# Nanobody substitutions against a NadR/Ttd14 AAA domain protein

Target, a NadR/Ttd14 AAA domain-containing protein from Bacteroidota: MKYQNENFYILTGGPGVGKTSVLNELEKSGYTVMPETARAIIKEQMATGGEALPWKSKEIYMQLMVEASAESYREAISKNSLLPVFFDRGILDAVCYARMVGLDLSNEIQEIAEHYQYNTKIFIFPPWQAIYETDEERKQDWKEAEATFEAMKKTYQDYGYEIIEVPKDTVEKRKEFIINRIKQNTSDED

Starting binder, a nanobody: DVQLVESGGGLVQAGGSLGLSCAASGTFTKILDVGWYRQAPGKQREMVATSLLESLIRYADSAKGRFTISRDNAKNTVYLQMNSLKPEDTAVYYCNYLIETSSRVVEEYWGQGTQVTVSS

The predicted pose of the binder on its target:
Amino acid sequence: MKYQNENFYILTGGPGVGKTSVLNELEKSGYTVMPETARAIIKEQMATGGEALPWKSKEIYMQLMVEASAESYREAISKNSLLPVFFDRGILDAVCYARMVGLDLSNEIQEIAEHYQYNTKIFIFPPWQAIYETDEERKQDWKEAEATFEAMKKTYQDYGYEIIEVPKDTVEKRKEFIINRIKQNTSDED
Amino acid sequence: DVQLVESGGGLVQAGGSLGLSCAASGTFTKILDVGWYRQAPGKQREMVATSLLESLIRYADSAKGRFTISRDNAKNTVYLQMNSLKPEDTAVYYCNYLIETSSRVVEEYWGQGTQVTVSS
Repeated sequence: MKYQNENFYILTGGPGVGKTSVLNELEKSGYTVMPETARAIIKEQMATGGEALPWKSKEIYMQLMVEASAESYREAISKNSLLPVFFDRGILDAVCYARMVGLDLSNEIQEIAEHYQYNTKIFIFPPWQAIYETDEERKQDWKEAEATFEAMKKTYQDYGYEIIEVPKDTVEKRKEFIINRIKQNTSDED
Repeated sequence: DVQLVESGGGLVQAGGSLGLSCAASGTFTKILDVGWYRQAPGKQREMVATSLLESLIRYADSAKGRFTISRDNAKNTVYLQMNSLKPEDTAVYYCNYLIETSSRVVEEYWGQGTQVTVSS
């Protein structure tokens, strides 16, 4: 018997790496996809004049991200799916944000990050250098994208996860890569 | 193996108060998320209050200012103090625990439900 959180797979990466398109194709294929919480938090805070925005209070924003990600995790447990559940980012993306902006983690946040566990295999989408080298502003953005990608890998690795880089390829082939790696993972339990 | 024992429901007049409790027992590593949910007849179950560990607390808009969730980690017990009760609060109330039962195993447990009835 396989435990539910062994079916919880994180897809992560910086902006503009094609992750959303792959998640959409996974959902069309019948998998449960837990959507990213960060964009919804930002939109709601801006609409209501709230303070949980990165440019207003980085700590409050990070705390809301952790809380929303933990709720997403609980919702996935409640679904009790027998099939893989894919998360558009996870709790450790909030931890990575905190590290990159220089926030210290409270003991409570650290415990959440350690105990709300996903499958050990983390799918990360690398940035595409060619997209960023079209002008000087984009070359500078590439350095930031590369730094974000490396920080994400480091953060997940520090918590004991195995990083699997999704090849730069078509949406369909990226989806197939992910599904094949998951099938290989479950077959190794035979 | 984990079991939840709820108590504290019943009948109360509008404007009154009730306290609910839910104790977890059994073998586990850590209690993660705890909360209270409710289901009125013919409606979907809805969140009332949750506590992520000790300090990250959320309330439904309908509960804010009237209900207070608390937990006693030494007793593995979560509480819901409900004040200024309204007929609309009539429902079966369920506690919910998200528990790490062993390394890398997280499971959800629900209480049996306790009826709260608020008469006008």

The site on the target combines helical residues, including Glu71, Tyr73, Arg74, Glu108, Ile112 and His115, with loop residues such as Tyr3, Tyr116 and Gln117. Numbering runs sequentially along each chain, without an antibody scheme. Every structure here is computed, and every verdict on binding is a prediction from a modeled interface, not a measurement.

Substitutions are always in the binder. Each design is made from, and compared with, the parent: the best design so far.

## 1. p.Lys30His and p.Val105Lys

Suppose both substitutions were present. Would the nanobody become a poorer binder?

Prediction: No, about as good as before, and the parent stays. In CDR1, His30 replaces lysine's salt bridge to target Glu111 with a hydrogen bond. In CDR3, Lys105 still rests against target Tyr3 and adds a salt bridge to target Glu6. The two changes may offset each other.

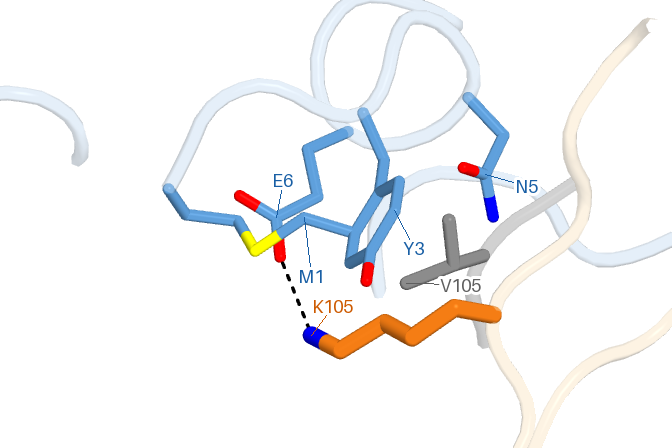
p.Val105Lys near target Tyr3, Asn5 and Glu6, with the old side chain gray, the new one orange and target residues blue. The close-ups each come from a single predicted structure, whose polar contacts are dashed; the text counts only contacts that most of the models share.

## 2. p.Leu53Ile

Is p.Leu53Ile tolerated without loss of affinity?

Prediction: Yes, and affinity even improves, making this the new parent. Both side chains at this CDR2 position lie against target Glu108 and Ile112, so the contacts do not explain the gain. Isoleucine branches closer to the backbone, which may suit the local shape.

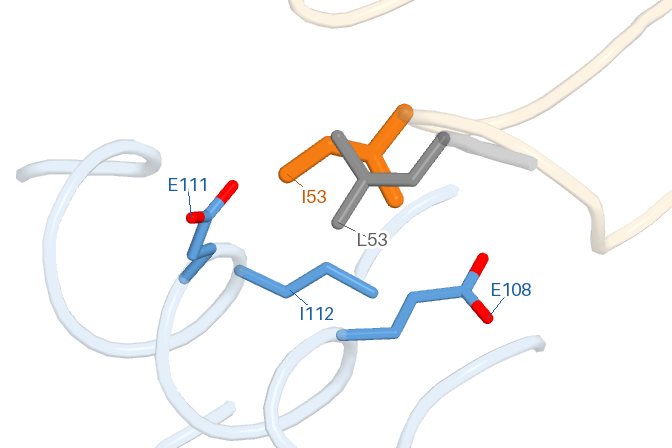
p.Leu53Ile beside target Glu108, Glu111 and Ile112.

## 3. p.Leu32Glu and p.Leu52Ser

Gain, loss or no change from this pair?

Prediction: A large loss, with no reliable binding pose. In the parent, Leu32 in CDR1 covers target His115 and Tyr116, and Leu52 in CDR2 touches target Ala70. A charged and a small polar side chain probably serve these hydrophobic contacts poorly, though their effects cannot be separated.

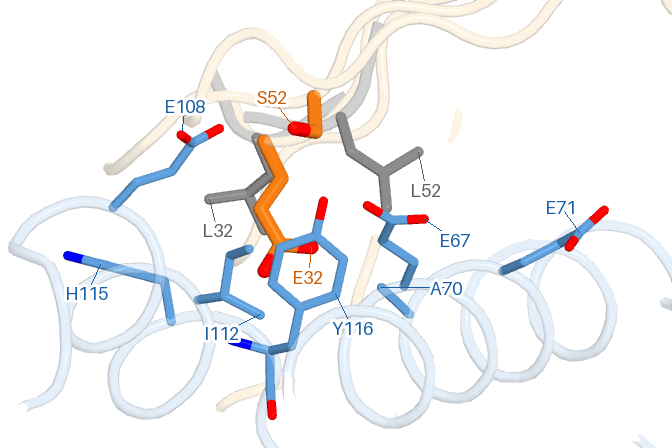
p.Leu32Glu and p.Leu52Ser overlaid on the parent's pose, near target Ala70, Ile112, His115 and Tyr116.

## 4. p.Ser55Val

True or false: the p.Ser55Val design would outperform the parent in binding.

Prediction: False, it would underperform. The binder's Ser55, in CDR2, hydrogen-bonds to target Glu108, whereas valine has no hydroxyl and finds no steady partner. CDR3 also loses contacts with target Asn5 and Gln117, suggesting that the effect spreads across the interface.

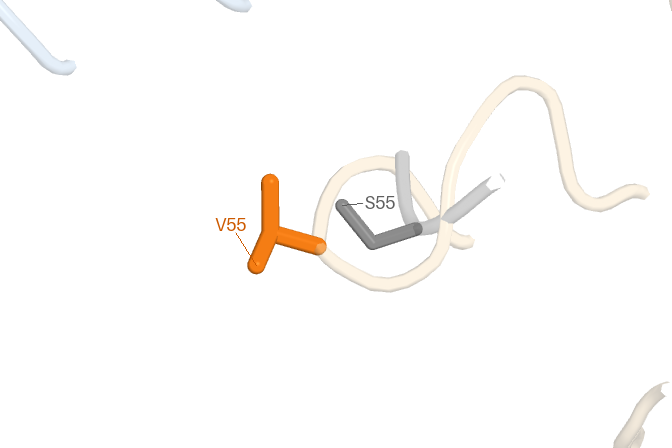
p.Ser55Val with the parent overlaid on the new pose, where no target residue is near enough to draw.

## 5. p.Asn96Asp and p.Val106Met

Would ordering this pair give me a better binder than I have now?

Prediction: No, a far worse one. In CDR3, Asp96 turns a hydrogen bond with target Arg74 into a salt bridge. However, Met106 gives up valine's contacts with target Asn5 for target Tyr3 and Tyr73, and the binder's Glu108 loses target Ile77 and Ser78. The rearranged loop may cost more than the salt bridge supplies.

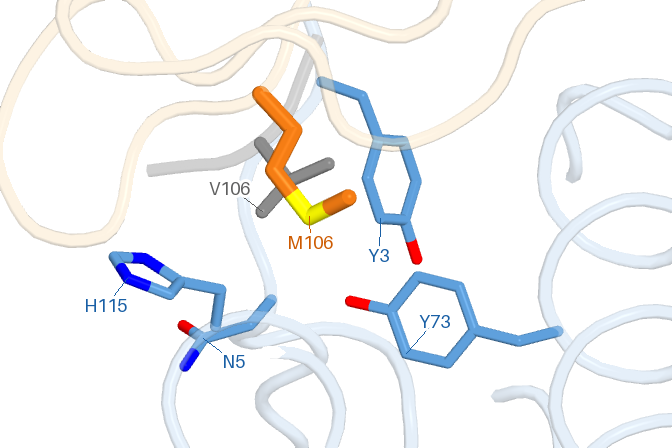
p.Val106Met among target Tyr3, Asn5, Tyr73 and His115.

## 6. p.Glu54His and p.Arg58Tyr

Suppose these CDR2 substitutions were present. Would binding become poorer?

Prediction: Yes, poorer, and the binder adopts a different pose. Glu54 has no steady partner in the parent, but Arg58 forms a salt bridge with target Glu71. In the new pose, His54 meets target Pro15, Met100 and Thr148, while Tyr58 meets target Ile42 and Trp55. Losing the bridge may remove an anchor for the original site.

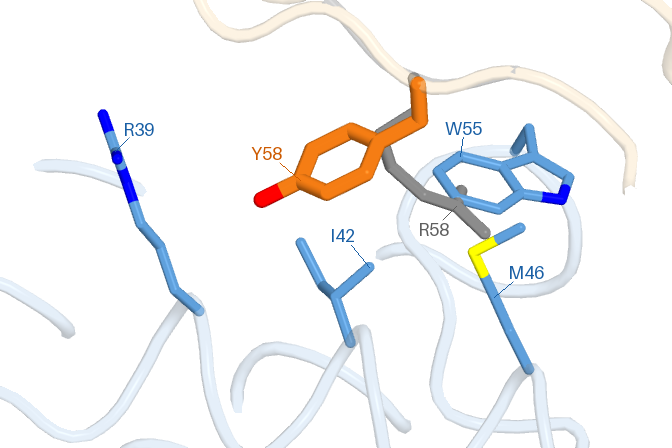
p.Arg58Tyr with the parent overlaid on the new pose, near target Arg39, Ile42, Met46 and Trp55.

## 7. p.Val106Leu

Is p.Val106Leu tolerated without loss of affinity?

Prediction: No, affinity is lost. Valine touches target Asn5 and bonds to it through the backbone, whereas leucine leans on target Tyr73 instead. The binder's Leu98 also loses target Ile77, although its Asp33 gains a hydrogen bond to target Tyr116. As with methionine, a longer nonpolar side chain seems to displace this part of CDR3.

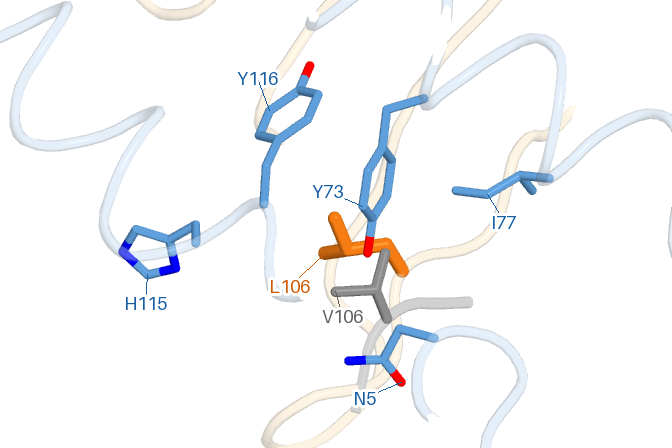
p.Val106Leu near target Asn5, Tyr73, Ile77 and Tyr116.

## 8. p.Arg58Asp

Gain, loss or no change from p.Arg58Asp?

Prediction: A large loss, and no convincing complex forms. The substitution removes the salt bridge to target Glu71 and would put a negative charge near both that residue and target Glu67. Repulsion probably compounds the missing attraction.

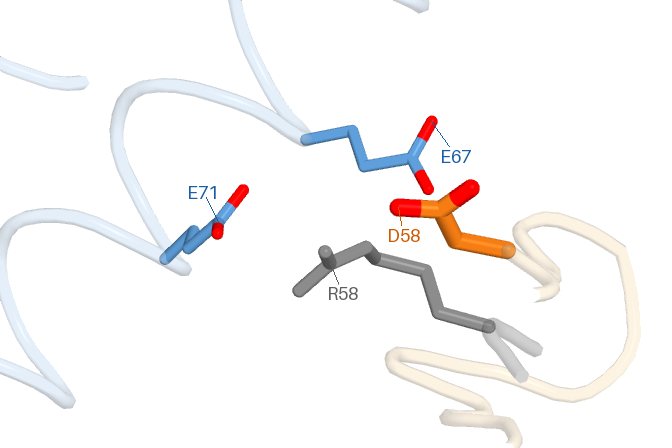
p.Arg58Asp beside target Glu67 and Glu71.

## 9. p.Arg104Asn and p.Val105Met

True or false: this design would bind better than the parent.

Prediction: False, it would bind worse. The binder's Arg104, in CDR3, lies along target Gln117 and Thr120 and hydrogen-bonds to the backbone of target Tyr118. Asn104 keeps only a backbone bond to target Asn5, while Met105 touches target Tyr3 as valine does. Arginine's lost reach is a plausible cause, though it is not tested alone.

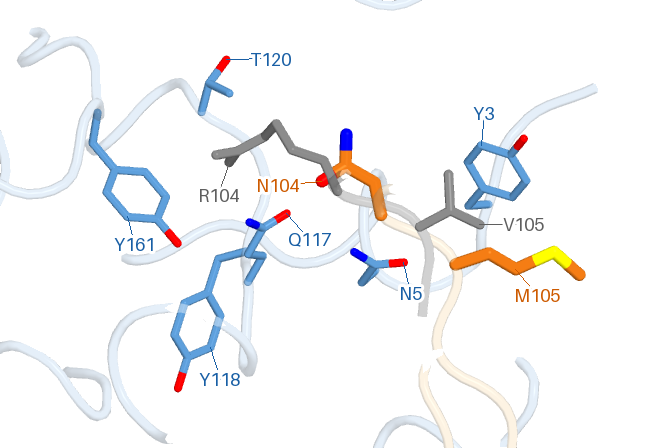
p.Arg104Asn and p.Val105Met near target Tyr3, Asn5, Gln117, Tyr118 and Thr120.

## 10. p.Val105Ile and p.Val106Asn

Would ordering this pair give me a better binder?

Prediction: Yes, a better binder, which becomes the parent. Ile105 extends valine's contact with target Tyr3 to target Glu6. Asn106 keeps target Asn5 and adds hydrogen bonds to target Tyr73 and the backbone of target His115. A compact amide appears to use polar partners that nonpolar side chains cannot, but the gain belongs to the pair.

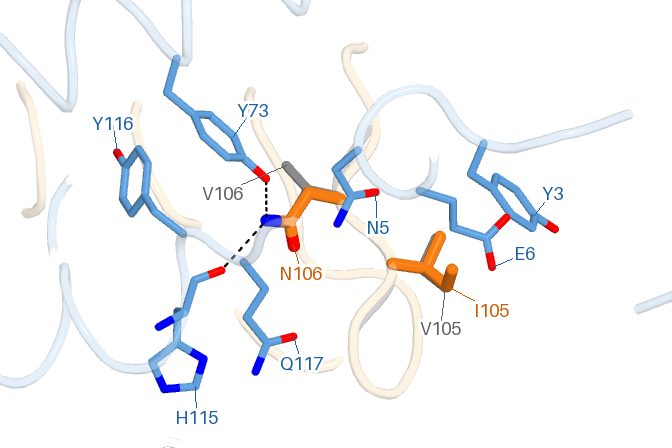
p.Val105Ile and p.Val106Asn among target Tyr3, Asn5, Glu6, Tyr73 and His115.

## 11. p.Leu52Gly and p.Arg58Lys

Suppose both were present. Would the nanobody become a poorer binder?

Prediction: Yes, much poorer, with no dependable pose. Glycine removes the side chain that nestles against target Ala70, Ile112 and Tyr116. Lysine keeps the positive charge but may not reproduce arginine's salt bridge with target Glu71. Either or both could be responsible.

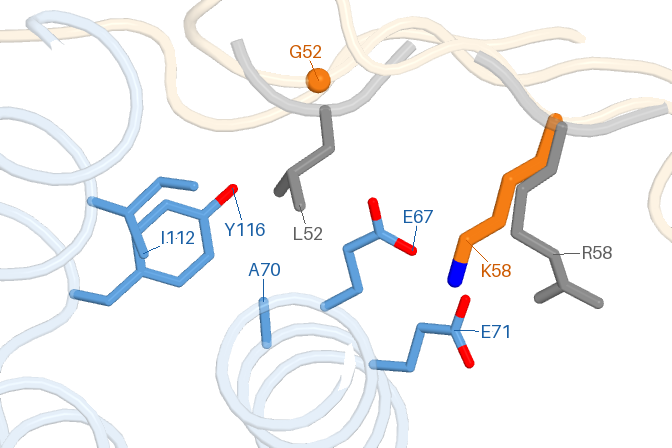
p.Leu52Gly and p.Arg58Lys overlaid on the parent's pose, near target Ala70, Glu71, Ile112 and Tyr116.

## 12. p.Leu98Val and p.Arg104Met

Are these CDR3 substitutions tolerated without loss of affinity?

Prediction: No, affinity falls sharply and the binder's placement becomes uncertain. The parent's Leu98 sits among target Tyr73, Arg74, Ile77 and Tyr116, a space that valine may underfill. Methionine cannot donate arginine's hydrogen bond to the backbone of target Tyr118.

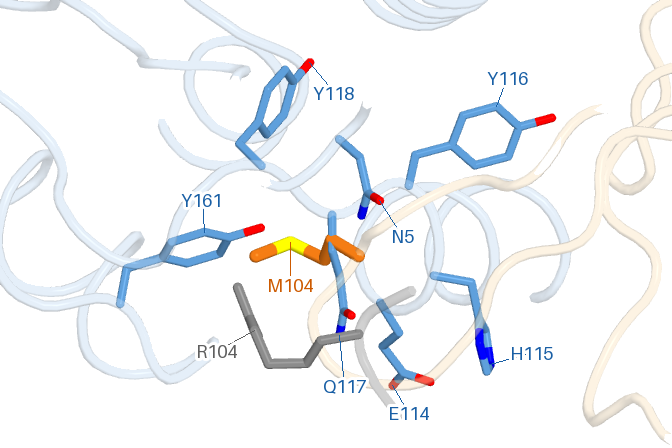
p.Arg104Met overlaid on the parent's pose, near target Asn5, Gln117 and Tyr118.

## 13. p.Ile53Thr and p.Glu100Gln

Gain, loss or no change from this pair?

Prediction: Gain, and this design becomes the parent. In the outgoing parent, Ile53 touches target Ile112 and Tyr116. Thr53, similarly branched, keeps the first contact and hydrogen-bonds to target Glu108. In CDR3, Gln100 retains glutamate's hydrogen bond to target His115 and adds one to target Gln117. Either new bond may contribute.

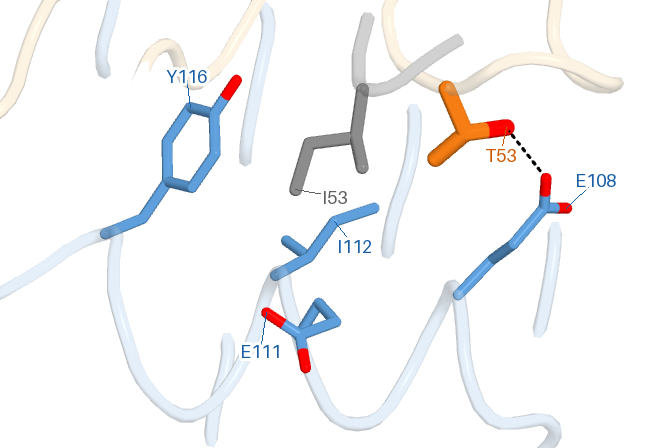
p.Ile53Thr beside target Glu108, Ile112 and Tyr116.

## 14. p.Leu98Trp and p.Arg104His

True or false: this design would outperform the parent in binding.

Prediction: False, it would fall far short, with no trustworthy pose. Tryptophan may be too bulky for leucine's place between target Tyr73 and Tyr116, and histidine may be too short to reach the backbone of target Tyr118. Neither explanation is isolated.

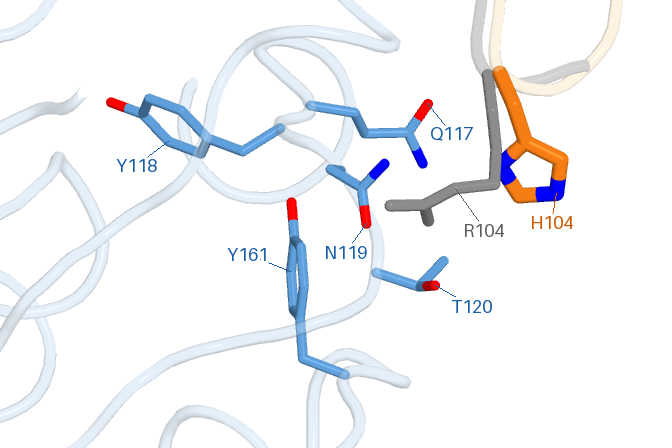
p.Arg104His overlaid on the parent's pose, near target Gln117, Tyr118 and Thr120.

## 15. p.Leu98Glu and p.Glu107Tyr

Would ordering this pair improve on the binder I have now?

Prediction: No, it would be far worse, and its docking is unresolved. Glu98 would bring a charge into largely hydrophobic packing, which nearby target Arg74 may not compensate. Tyr107 replaces a CDR3 glutamate that touches target Tyr3, and its own effect is unknown.

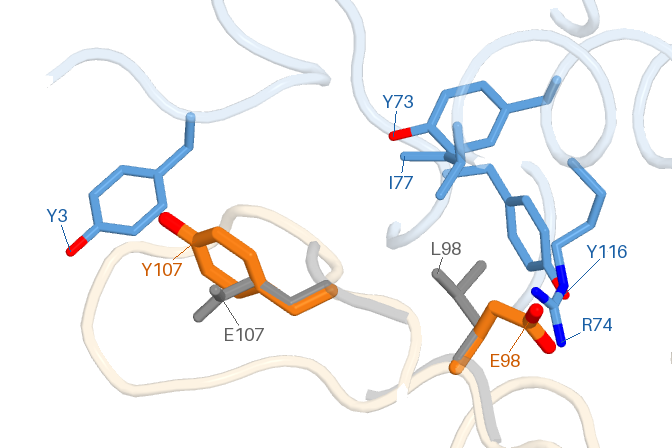
p.Leu98Glu and p.Glu107Tyr overlaid on the parent's pose, near target Tyr3, Tyr73, Arg74, Ile77 and Tyr116.

## 16. p.Ile105Val and p.Asn106Val

Suppose both starting valines were restored. Would binding become poorer?

Prediction: Yes, much poorer. Val105 loses target Glu6, and Val106 still contacts target Asn5 and Tyr73 but lacks asparagine's hydrogen bonds to target Tyr73 and His115. In CDR2, Thr53 and Ser55 each lose a bond to target Glu108. The reversal supports the value of Ile105 and Asn106 together.

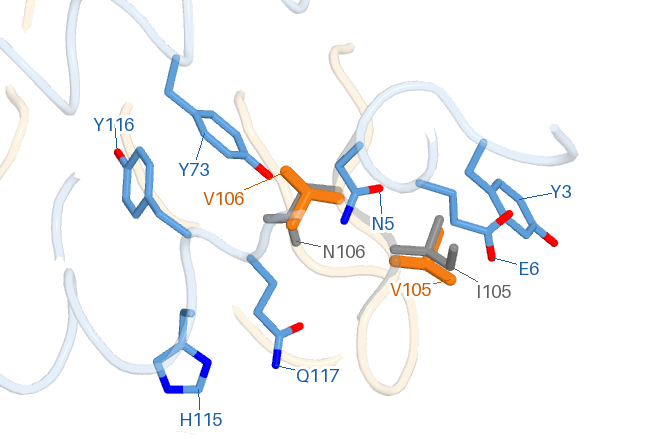
p.Ile105Val and p.Asn106Val among target Tyr3, Asn5, Glu6, Tyr73 and His115.

## 17. p.Asp33Lys

Is p.Asp33Lys tolerated without loss of affinity?

Prediction: No, the loss is large and no credible pose emerges. The binder's Asp33, in CDR1, forms a salt bridge with target Arg74 and a hydrogen bond with target Tyr116. Lysine reverses the charge, probably turning attraction to the arginine into repulsion.

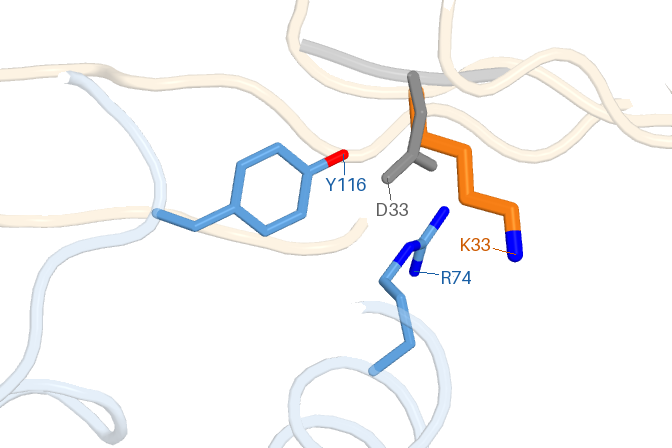
p.Asp33Lys overlaid on the parent's pose, beside target Arg74 and Tyr116.

## What this target wants from a binder

The best binder overall is design 13, carrying p.Leu53Thr, p.Glu100Gln, p.Val105Ile and p.Val106Asn. It has a confidently modeled interface and is predicted to bind far better than the starting nanobody.

Final sequence: DVQLVESGGGLVQAGGSLGLSCAASGTFTKILDVGWYRQAPGKQREMVATSLTESLIRYADSAKGRFTISRDNAKNTVYLQMNSLKPEDTAVYYCNYLIQTSSRINEEYWGQGTQVTVSS

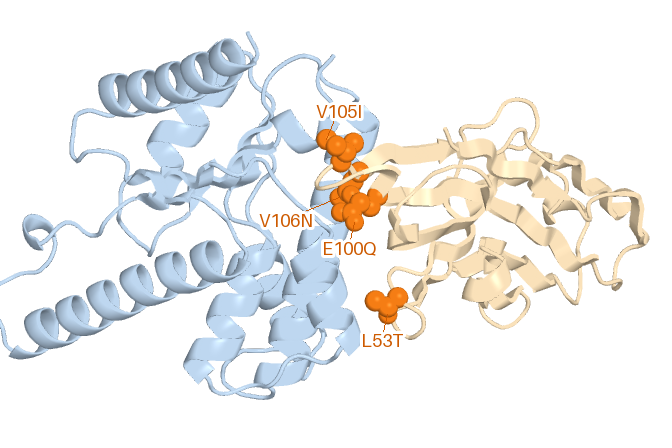
The final complex, with the target pale blue, the binder pale orange and side chains that differ from the start as orange spheres.

The predictions favor a hydrophobic center, with binder leucines at 32, 52 and 98 gathered around target Tyr116. Shrinking, enlarging or charging these side chains accompanies large predicted losses, although always alongside a second substitution.

Around that center, they favor complementary charges: binder Asp33 for target Arg74, and binder Arg58 for target Glu71. They also favor small hydroxyl side chains at binder positions 53 and 55, facing target Glu108. In CDR3, the preferred combination is Gln100 for target His115 and Gln117, a long Arg104 reaching target Tyr118, Ile105 against target Tyr3 and Glu6, and a compact, polar Asn106 linking target Asn5, Tyr73 and His115.

The clearest things to avoid, each predicted to weaken binding on its own, are charge reversal at binder position 33 or 58, valine at 55 and leucine at 106.